Biochemist: Which surface of the target does the binder cover? The target is a phosphosugar-binding transcriptional regulator from Lactobacillales, possibly just one domain of it, and the binder is a nanobody.

Target sequence: MVFTSDIYKDIHLNYERLSDTERKVVDFILKSDDVDKLKLKDIKDVLYVSNATIIRACKKLNHPTFNSLKSAFVKSEKEKSTYPLEVDFSYILDGIKKETLATLELIDEKNVDQICNCLIEARRIFCVGLDGSSQVASEFNRKLKSMDIWTNNYSDQSLVDCIPYISTDQDVVIIFSLSGQIDDINENMLKVKRKGTTIIAVTNVTANKLKLISTHVLVTYNDPDDRRTLYSRLMLHALSTVIYEKLRTKVPSFE

Starting nanobody: QVQLVESGGGLVQAGGSLRLSCAASGFTDPIKSMHWYRQAPGKEREWVAAIYFITGNTHYADSVKGRFTISRDNAKNTVYLQMNSLKPEDTAVYYCNVRAPQRGGPNEDYWGQGTQVTVSA

This is the structural model for those sequences.
């Protein structure tokens, strides 16, 4: 299917195979507000890397040239709202199946294990989610408390604004954000990162800024060419359940 | 009641070794982690090492990595800090800290009274 060529999926799957300098190139591109306007010179002038380094990064992401890579980003950004006005029921079911399978395929057990260890070892856990994602955060908070893992639920922007002033390098923030595009949240998470606090993000594969700020990331996936994606937090709930079920295997029963 | 008893401090020459222990008793909820902190005269208390009971993981401050080892006795709530290759800057009062929930609530920090470690040149 066309879905397997998504640039954000390729970045997610291949990031750890990039060299340090190749990662800097990819991170620079991910931070850009308008990838279509990026030129090789812009990257070289800021990062002082060779053309060869840029091309190697592109090739490791399954793109033979920088222009091919740019085109993949541009394509991904253009597909925001193409939901058909008339759909048959099989279109809805197929969308749910595809999104679920694609999201599950991106899960790495070692990453989930690291996330679980952070949650178990945390001094305090701040469960963050706004708007529709607040219910995901609230449910996850309840699940952790039922395992005697104490958490606080932060579903109000004014309370989230307080986290940078009280968090420490012994604390963990876990944030549920479907889009990862809320500037106020991303600004707060940057401040939290400066405090040395561990940040776990459960967000969309395209949430570039939030992902780059975060210590650990689990991603939801939707096909950029197929906008039958649910307006729901189904995949955030799925990923929170994966974390919870893994925690259950790691936290022994009392006594 | 909750009690933390540190022991093993003393005077040692640079390059020497000491082993601190901390025995925790009186906790009704399972201990989550035990930590060592230290405070040199005129300085703030700093974190040194931690051992987490569920994960079994140990963590160390950069200033002591490779020289100090935290461990525990699995049969009791006792942790040890083996301090090797001691330096004069390791001179401090060393405090045991226990992190545990109280009555199923949030984690609380419990502190011992401290044990003096003095490293002479």
């Amino acid at each position: 299917m066309v879905f397997t060529s998504d640039i954000y999926k390729d970045i997610h799957l291949n990031y750890e195979r990039l060299s340090d300098t190749e990662r800097k190139v990819v991170d620079f591109i991910l931070k850009s507000d308008d990838v279509d306007k990026l030129k090789l010179k812009d990257i070289k002038d800021v990062l002082y890397v060779s053309n060869a380094t840029i091309i190697r990064a592109c090739k490791k992401l399954n793109h033979p040239t920088f222009n091919s890579l740019k085109s993949a980003f541009v394509k991904s950004e253009k597909e925001k709202s193409t939901y058909p006005l008339e759909v048959d029921f099989s279109y809805i079911l197929d969308g749910i199946k595809k999104e679920t399978l694609a999201t599950l395929e991106l899960i790495d057990e070692k990453n989930v294990d690291q996330i679980c260890n952070c949650l178990i070892e945390a001094r305090r856990i701040f469960c963050v989610g706004l708007d529709g994602s607040s219910q995901v955060a609230s449910e996850f908070n309840r699940k952790l408390k039922s395992m005697d893992i104490w958490t606080n639920n932060y579903s109000d922007q004014s309370l989230v604004d307080c986290i940078p002033y009280i968090s420490t390098d012994q604390d963990v923030v876990i944030i549920f954000s479907l889009s990862g595009q809320i500037d106020d949240i991303n600004e707060n998470m940057l401040k939290v990162k400066r405090k040395g606090t561990t940040i776990i993000a459960v967000t969309n594969v395209t949430a570039n800024k939030l992902k780059l700020i975060s210590t650990h990331v689990l991603v939801t996936y939707n096909d950029p060419d197929d906008r039958r994606t649910l307006y729901s937090r189904l995949m955030l709930h799925a990923l929170s359940t994966v974390i919870y079920e893994k925690l259950r295997t790691k936290v022994p029963s009392f006594e | 009641q909750v009690q933390l008893v540190e022991s093993g401090g003393g005077l040692v020459q640079a390059g020497g070794s000491l082993r601190l222990s901390c025995a925790a008793s009186g906790f009704t909820d399972p201990i989550k982690s035990m930590h060592w902190y230290r405070q040199a005269p005129g300085k703030e208390r700093e974190w040194v090492a931690a051992i987490y009971f569920i994960t079994g993981n140990t963590h160390y401050a950069d200033s002591v990595k490779g020289r100090f080892t935290i461990s525990r006795d699995n049969a009791k709530n006792t942790v040890y800090l083996q301090m090797n290759s001691l330096k004069p800057e390791d001179t401090a009062v060393y405090y045991c800290n226990v992190r545990a929930p109280q009555r199923g609530g949030p984690n609380e920090d419990y502190w011992g009274q401290g044990t003096q470690v003095t490293v002479s040149a």

Structural biologist: It covers a helix bearing the target's Asn117, Ile120 and Glu121, and loops bearing Arg123, Trp150, Gln170 and Pro252. The binder's CDR2 sits at the helix, its CDR3 meets Arg123, Trp150 and Gln170, and its framework Tyr37 also hydrogen-bonds to Gln170. Numbering is sequential along each chain, with no antibody scheme. All structures and binding effects here are computed, not measured.

Biochemist: Is the Gln102→Val mutant an improvement over the starting design?

Structural biologist: No, it's predicted to be on par. Gln102, in CDR3, has no lasting contact with the target, and valine only grazes the target's Asp148. Little is given up or gained, so the starting design remains the current lead.

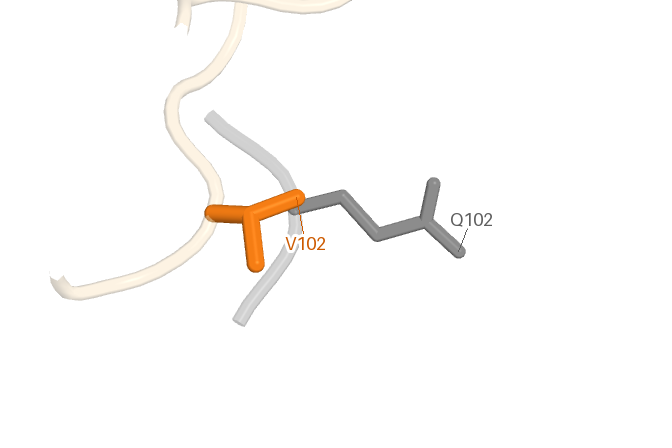
Gln102→Val, with the old side chain gray and the new one orange; target residues, blue in these close-ups, are too distant to be drawn here. Throughout, dashed lines are the polar contacts of just the one model drawn; the description keeps to bonds found in a majority of the models.

Biochemist: How does Thr55→Pro alter the way the binder recognises the target?

Structural biologist: Predicted recognition worsens sharply. Thr55, in CDR2, nestles against the target's Asn117, Ile120 and Glu121 and hydrogen-bonds to Glu121, whereas the mutant cannot be placed reliably. Proline has neither a hydroxyl nor a backbone NH to donate, and it restricts the loop, any of which could undo that fit.

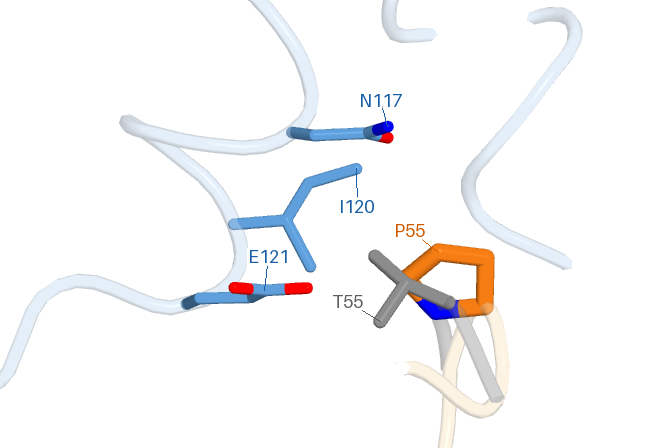
Thr55→Pro, laid onto the earlier design's pose, with the target's Asn117, Ile120 and Glu121.

Biochemist: Verdict on Arg99→Gln?

Structural biologist: Neutral in the prediction. Arg99, in CDR3, lies against the target's Arg123 and hydrogen-bonds to Gln170. Glutamine keeps the bond and loses the packing, which suggests that a neutral polar side chain suffices in this design. Arg99 stays.

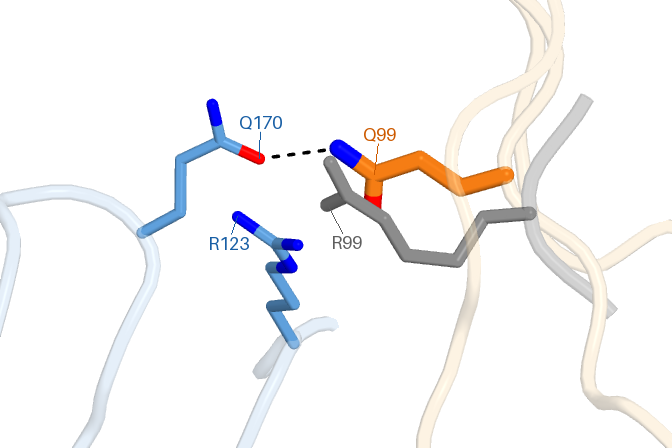
Arg99→Gln with the target's Arg123 and Gln170.

Biochemist: Does Asn57→His + Asp109→Tyr improve on the current lead?

Structural biologist: No, it's a large predicted step backward. Asn57, in CDR2, hydrogen-bonds to the target's Glu121, while Asp109, in CDR3, has no persistent contact. The mutant finds no dependable binding position. A bulkier ring at 57 may disturb the bond to Glu121, but either edit could be responsible.

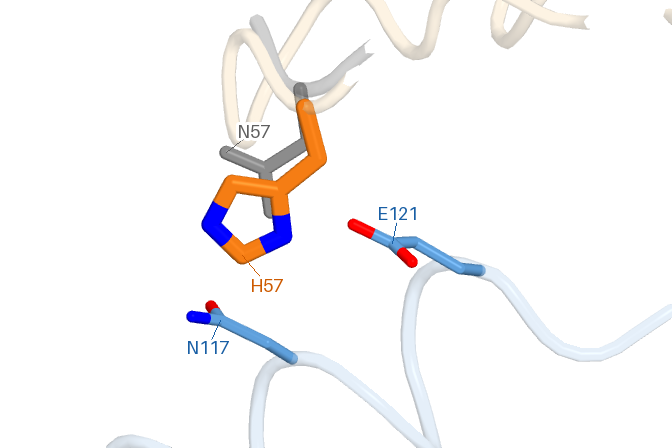
Asn57→His with the target's Asn117 and Glu121.

Biochemist: What does Pro106→Phe do to recognition?

Structural biologist: It's predicted to worsen. Pro106, in CDR3, rests on the target's Trp150, and with phenylalanine the binder's placement becomes uncertain. An aromatic ring might seem a good partner for tryptophan, but proline's compactness and its hold on the backbone may matter more.

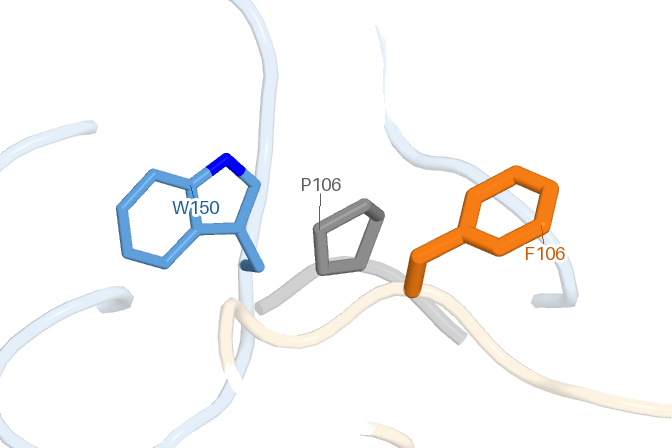
Pro106→Phe with the target's Trp150.

Biochemist: Your verdict on Lys32→Tyr?

Structural biologist: Strongly detrimental, by prediction. Lys32, in CDR1, has no stable contact with the target, yet the tyrosine mutant has no trustworthy docked position. The contacts don't explain this loss.

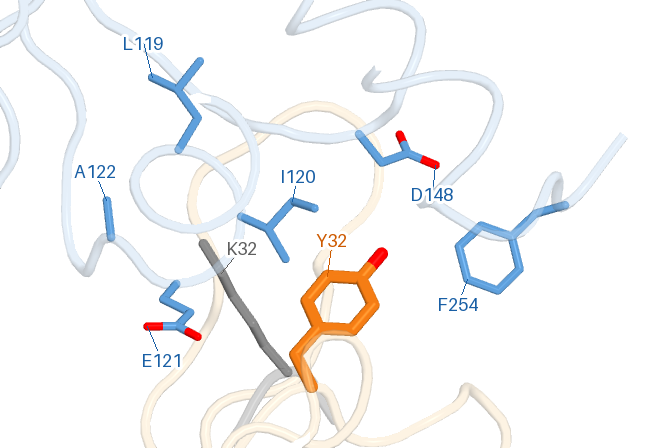
Lys32→Tyr with the target's Leu119, Ile120, Glu121, Ala122, Asp148 and Phe254.

Biochemist: Is His59→Lys an improvement for binding?

Structural biologist: Yes, a predicted improvement. His59, in CDR2, hydrogen-bonds to the target's Glu121, and lysine makes that a salt bridge. Histidine is mostly uncharged at neutral pH, so a full positive charge on a flexible arm probably suits the carboxylate better. This mutant becomes the current lead.

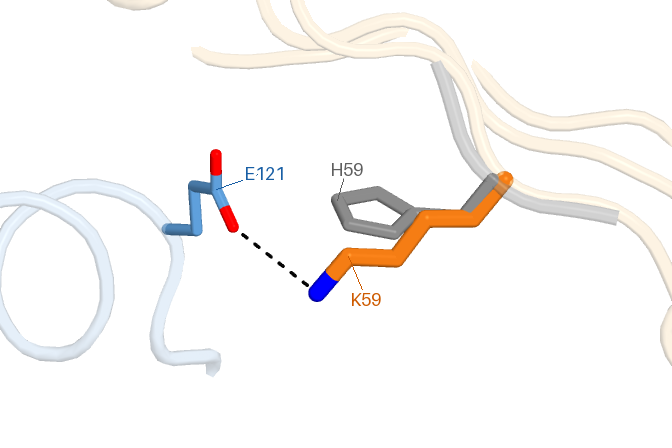
His59→Lys with the target's Glu121.

Biochemist: How does Pro106→Gln + Asn107→His affect recognition?

Structural biologist: In the model it worsens. Gln106 loses proline's contact with the target's Trp150. Asn107, which in the current lead only brushes the target's Ala122 and Arg123, gives way to a histidine that brushes Arg123 alone. The binder's Arg103 gains a salt bridge to the target's Asp148, but Tyr37 loses its bond to Gln170. The losses seem to outweigh the gain, though I can't divide the blame between the edits.

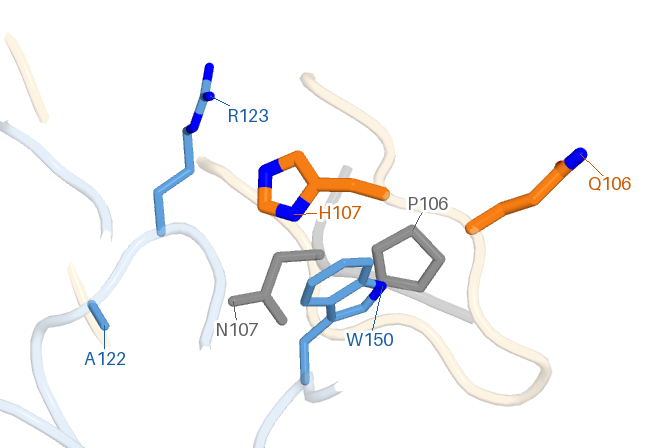
Pro106→Gln + Asn107→His with the target's Ala122, Arg123 and Trp150.

Biochemist: And the verdict on Ile54→Val + Pro106→Ile?

Structural biologist: Detrimental, as computed. Ile54, in CDR2, spans the target's Ile120 and Pro252, while the shorter valine reaches only Ile120. Isoleucine at 106 just skims the target's Trp150, where proline sat snugly. Both nonpolar contacts thin out, and either could account for the drop.

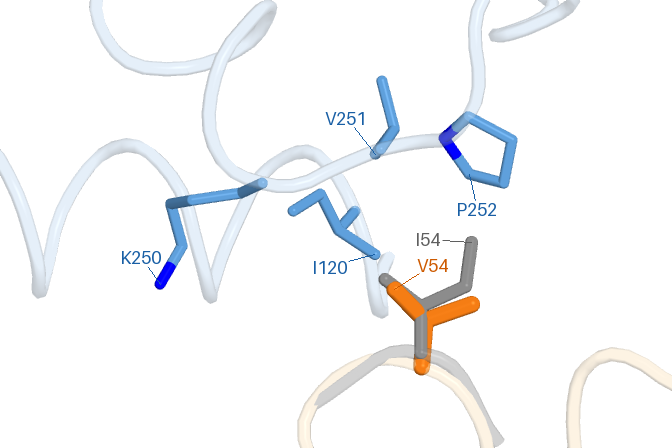
Ile54→Val with the target's Ile120, Lys250, Val251 and Pro252.

Biochemist: Is Tyr52→Lys better than the current lead?

Structural biologist: No, it's predicted to be a long step backward. The ring of Tyr52, in CDR2, lies against the target's Glu121, and the lysine mutant has no convincing bound arrangement. Although lysine works at 59 beside the same glutamate, position 52 appears to need a broad packing surface more than a charge.

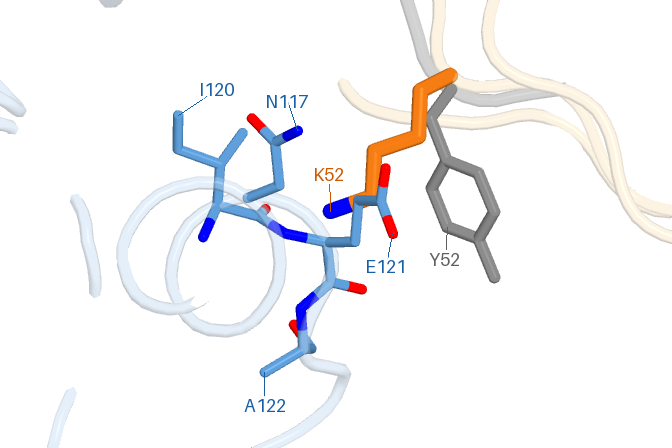
Tyr52→Lys, laid onto the earlier design's pose, with the target's Asn117, Ile120, Glu121 and Ala122.

Biochemist: How does recognition change with Tyr52→Phe + Gly104→Ser?

Structural biologist: It's predicted to improve. Phenylalanine keeps the ring against the target's Glu121, so the hydroxyl looks dispensable. In CDR3, Gly104 only grazes the target's Trp150, and serine lightly meets Asp148 as well. The binder's Asn107 also regains a hydrogen bond to the backbone of the target's Arg123, seen in the starting design. Serine may steady the loop, but neither edit can take the credit alone. Both enter the current lead.

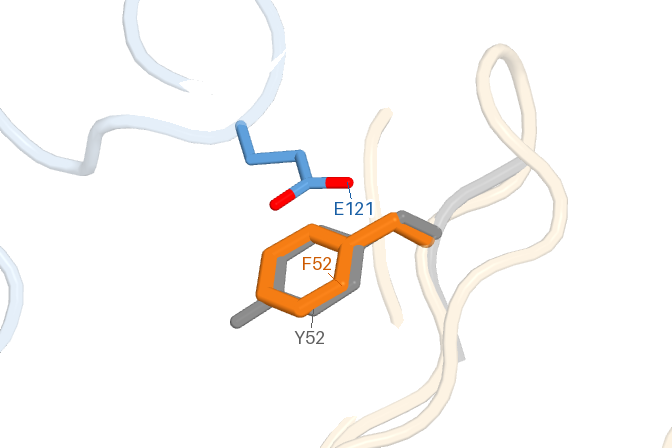
Tyr52→Phe with the target's Glu121.

Biochemist: Verdict on Pro101→Ile?

Structural biologist: Neutral, the model says. Pro101, in CDR3, has only a glancing contact with the target's Asp148. Isoleucine instead leans on the target's Phe254, as does the binder's Ile54, while Arg103 meets Asp148 and hydrogen-bonds to the Phe254 backbone. However, Asn107 loses its bond to Arg123. The changes may roughly cancel, and Pro101 stays.

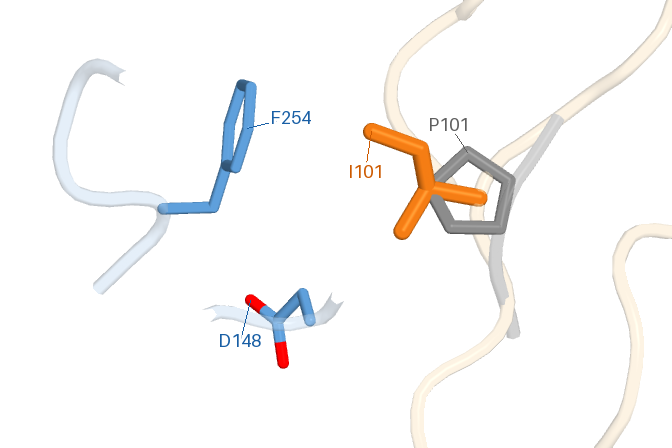
Pro101→Ile with the target's Asp148 and Phe254.

Biochemist: Does the Ile54→Glu mutant improve binding?

Structural biologist: No, it's predicted to fall far behind. Glutamate still meets the target's Ile120 but loses Pro252, and the binder's Asn107 loses its backbone bond to Arg123. A carboxylate is costly to strip of water, and this nonpolar patch probably offers nothing in return.

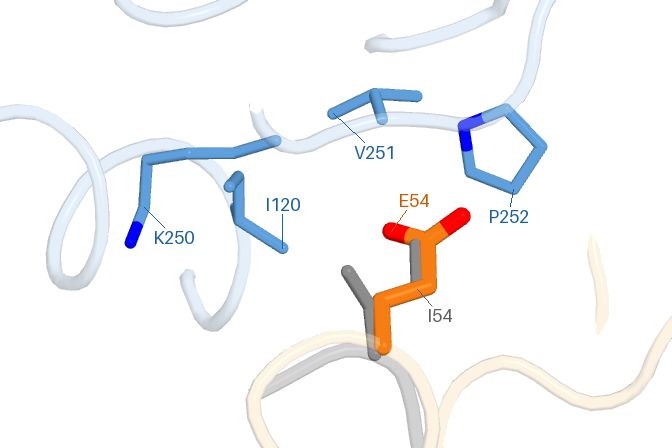
Ile54→Glu with the target's Ile120, Lys250, Val251 and Pro252.

Biochemist: What happens to recognition with Arg103→Ser + Ser104→Arg?

Structural biologist: It improves in the prediction, and the binder shifts on the target. Arg103 has no settled contact, whereas Ser103 hydrogen-bonds to the target's Arg123. At 104, serine's light contacts with the target's Asp148 and Trp150 become arginine's light contacts with Arg123, Arg124 and Trp150. The binder's Lys32 now forms a salt bridge with Asp148, and Arg99 bonds to the backbone of the target's Glu121, though it also comes close to the like charge of Arg123. Pro106 leaves Trp150, and Asn107 loses its bond to Arg123. The benefit probably belongs to the whole rearrangement, and both edits join the current lead.

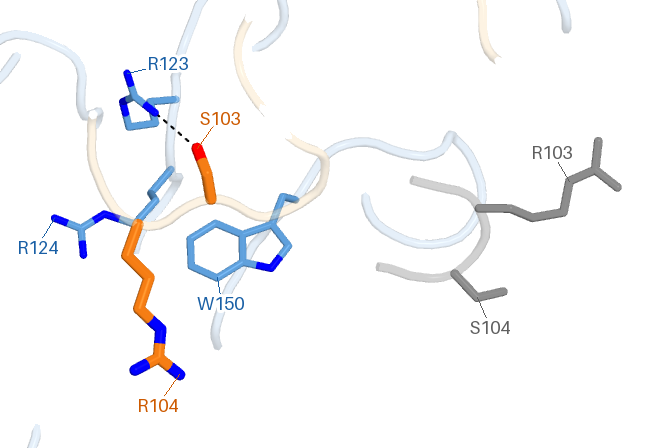
Arg103→Ser + Ser104→Arg, with the old binder laid onto the new pose, beside the target's Arg123, Arg124 and Trp150.

Biochemist: What's the verdict on Phe52→Tyr + Ile54→Val?

Structural biologist: Heavily detrimental in the model. Tyrosine still lies against the target's Glu121, and valine here retains both Ile120 and Pro252. The losses are in CDR3, where Arg99 releases the Glu121 backbone and Ser103 releases Arg123. Small changes in CDR2 may alter how the whole binder sits, but the local contacts don't explain so large a drop.

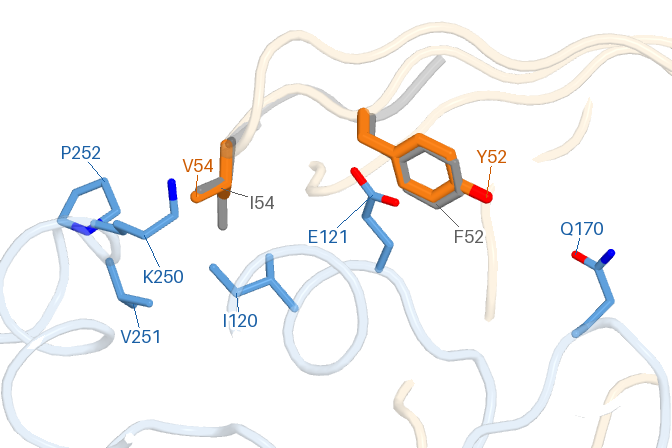
Phe52→Tyr + Ile54→Val with the target's Ile120, Glu121, Gln170, Lys250, Val251 and Pro252.

Biochemist: Is Ile54→Leu + Asn57→Ser an improvement over the current lead?

Structural biologist: No, it's a predicted step backward. Leucine keeps the target's Ile120 and Pro252 and adds Val251, but the shorter serine only skims Glu121, where asparagine made a hydrogen bond. That lost bond is a plausible cause, although leucine's different shape may contribute.

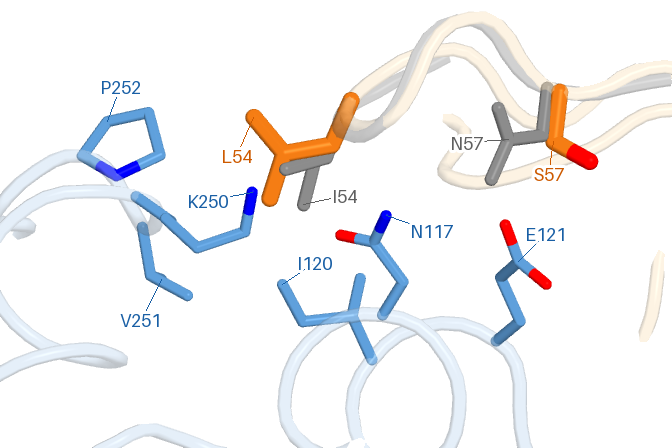
Ile54→Leu + Asn57→Ser with the target's Asn117, Ile120, Glu121, Lys250, Val251 and Pro252.

Biochemist: Which design is best overall?

Structural biologist: The one carrying Tyr52→Phe + His59→Lys + Arg103→Ser + Gly104→Arg, with position 104 passing through serine on the way. It's predicted to bind far better than the start, and its interface is modelled with confidence.

Final nanobody: QVQLVESGGGLVQAGGSLRLSCAASGFTDPIKSMHWYRQAPGKEREWVAAIFFITGNTKYADSVKGRFTISRDNAKNTVYLQMNSLKPEDTAVYYCNVRAPQSRGPNEDYWGQGTQVTVSA

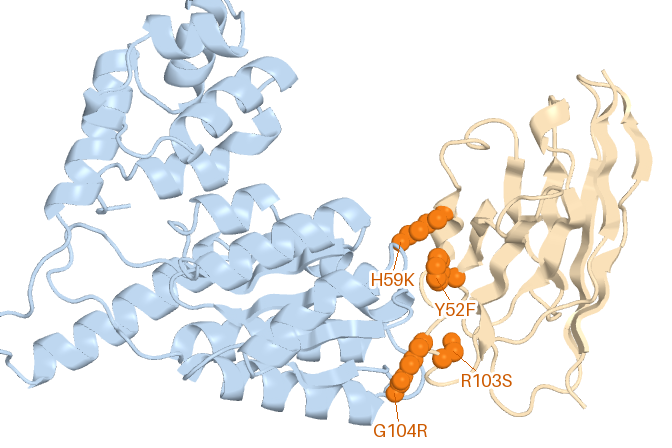
The whole final complex, with the target pale blue, the binder pale orange and the side chains that differ from the start as orange spheres.

Biochemist: So what does this target want from a binder?

Structural biologist: The predictions favor a CDR2 built around the target's Glu121: an aromatic ring at 52, hydrogen bonds from Thr55 and Asn57, and a positive charge from Lys59. Beside it, the target's Ile120 and Pro252 suit a nonpolar side chain at 54, where no mutant replacing isoleucine does as well.

Elsewhere they favor polar and charged partners. In the final model, the binder's Lys32 pairs with the target's Asp148, Ser103 and Asp109 engage Arg123, Tyr37 and Arg99 bond to Gln170, and Gln102 rests on Trp150. Several of these contacts appear only in the shifted pose, so a residue that looks idle in one design may matter in another.

The predictions argue against proline at 55, lysine at 52, glutamate at 54 and tyrosine at 32, and, less firmly, against replacing Asn57. While Pro106 rests on the target's Trp150, they favor leaving it alone.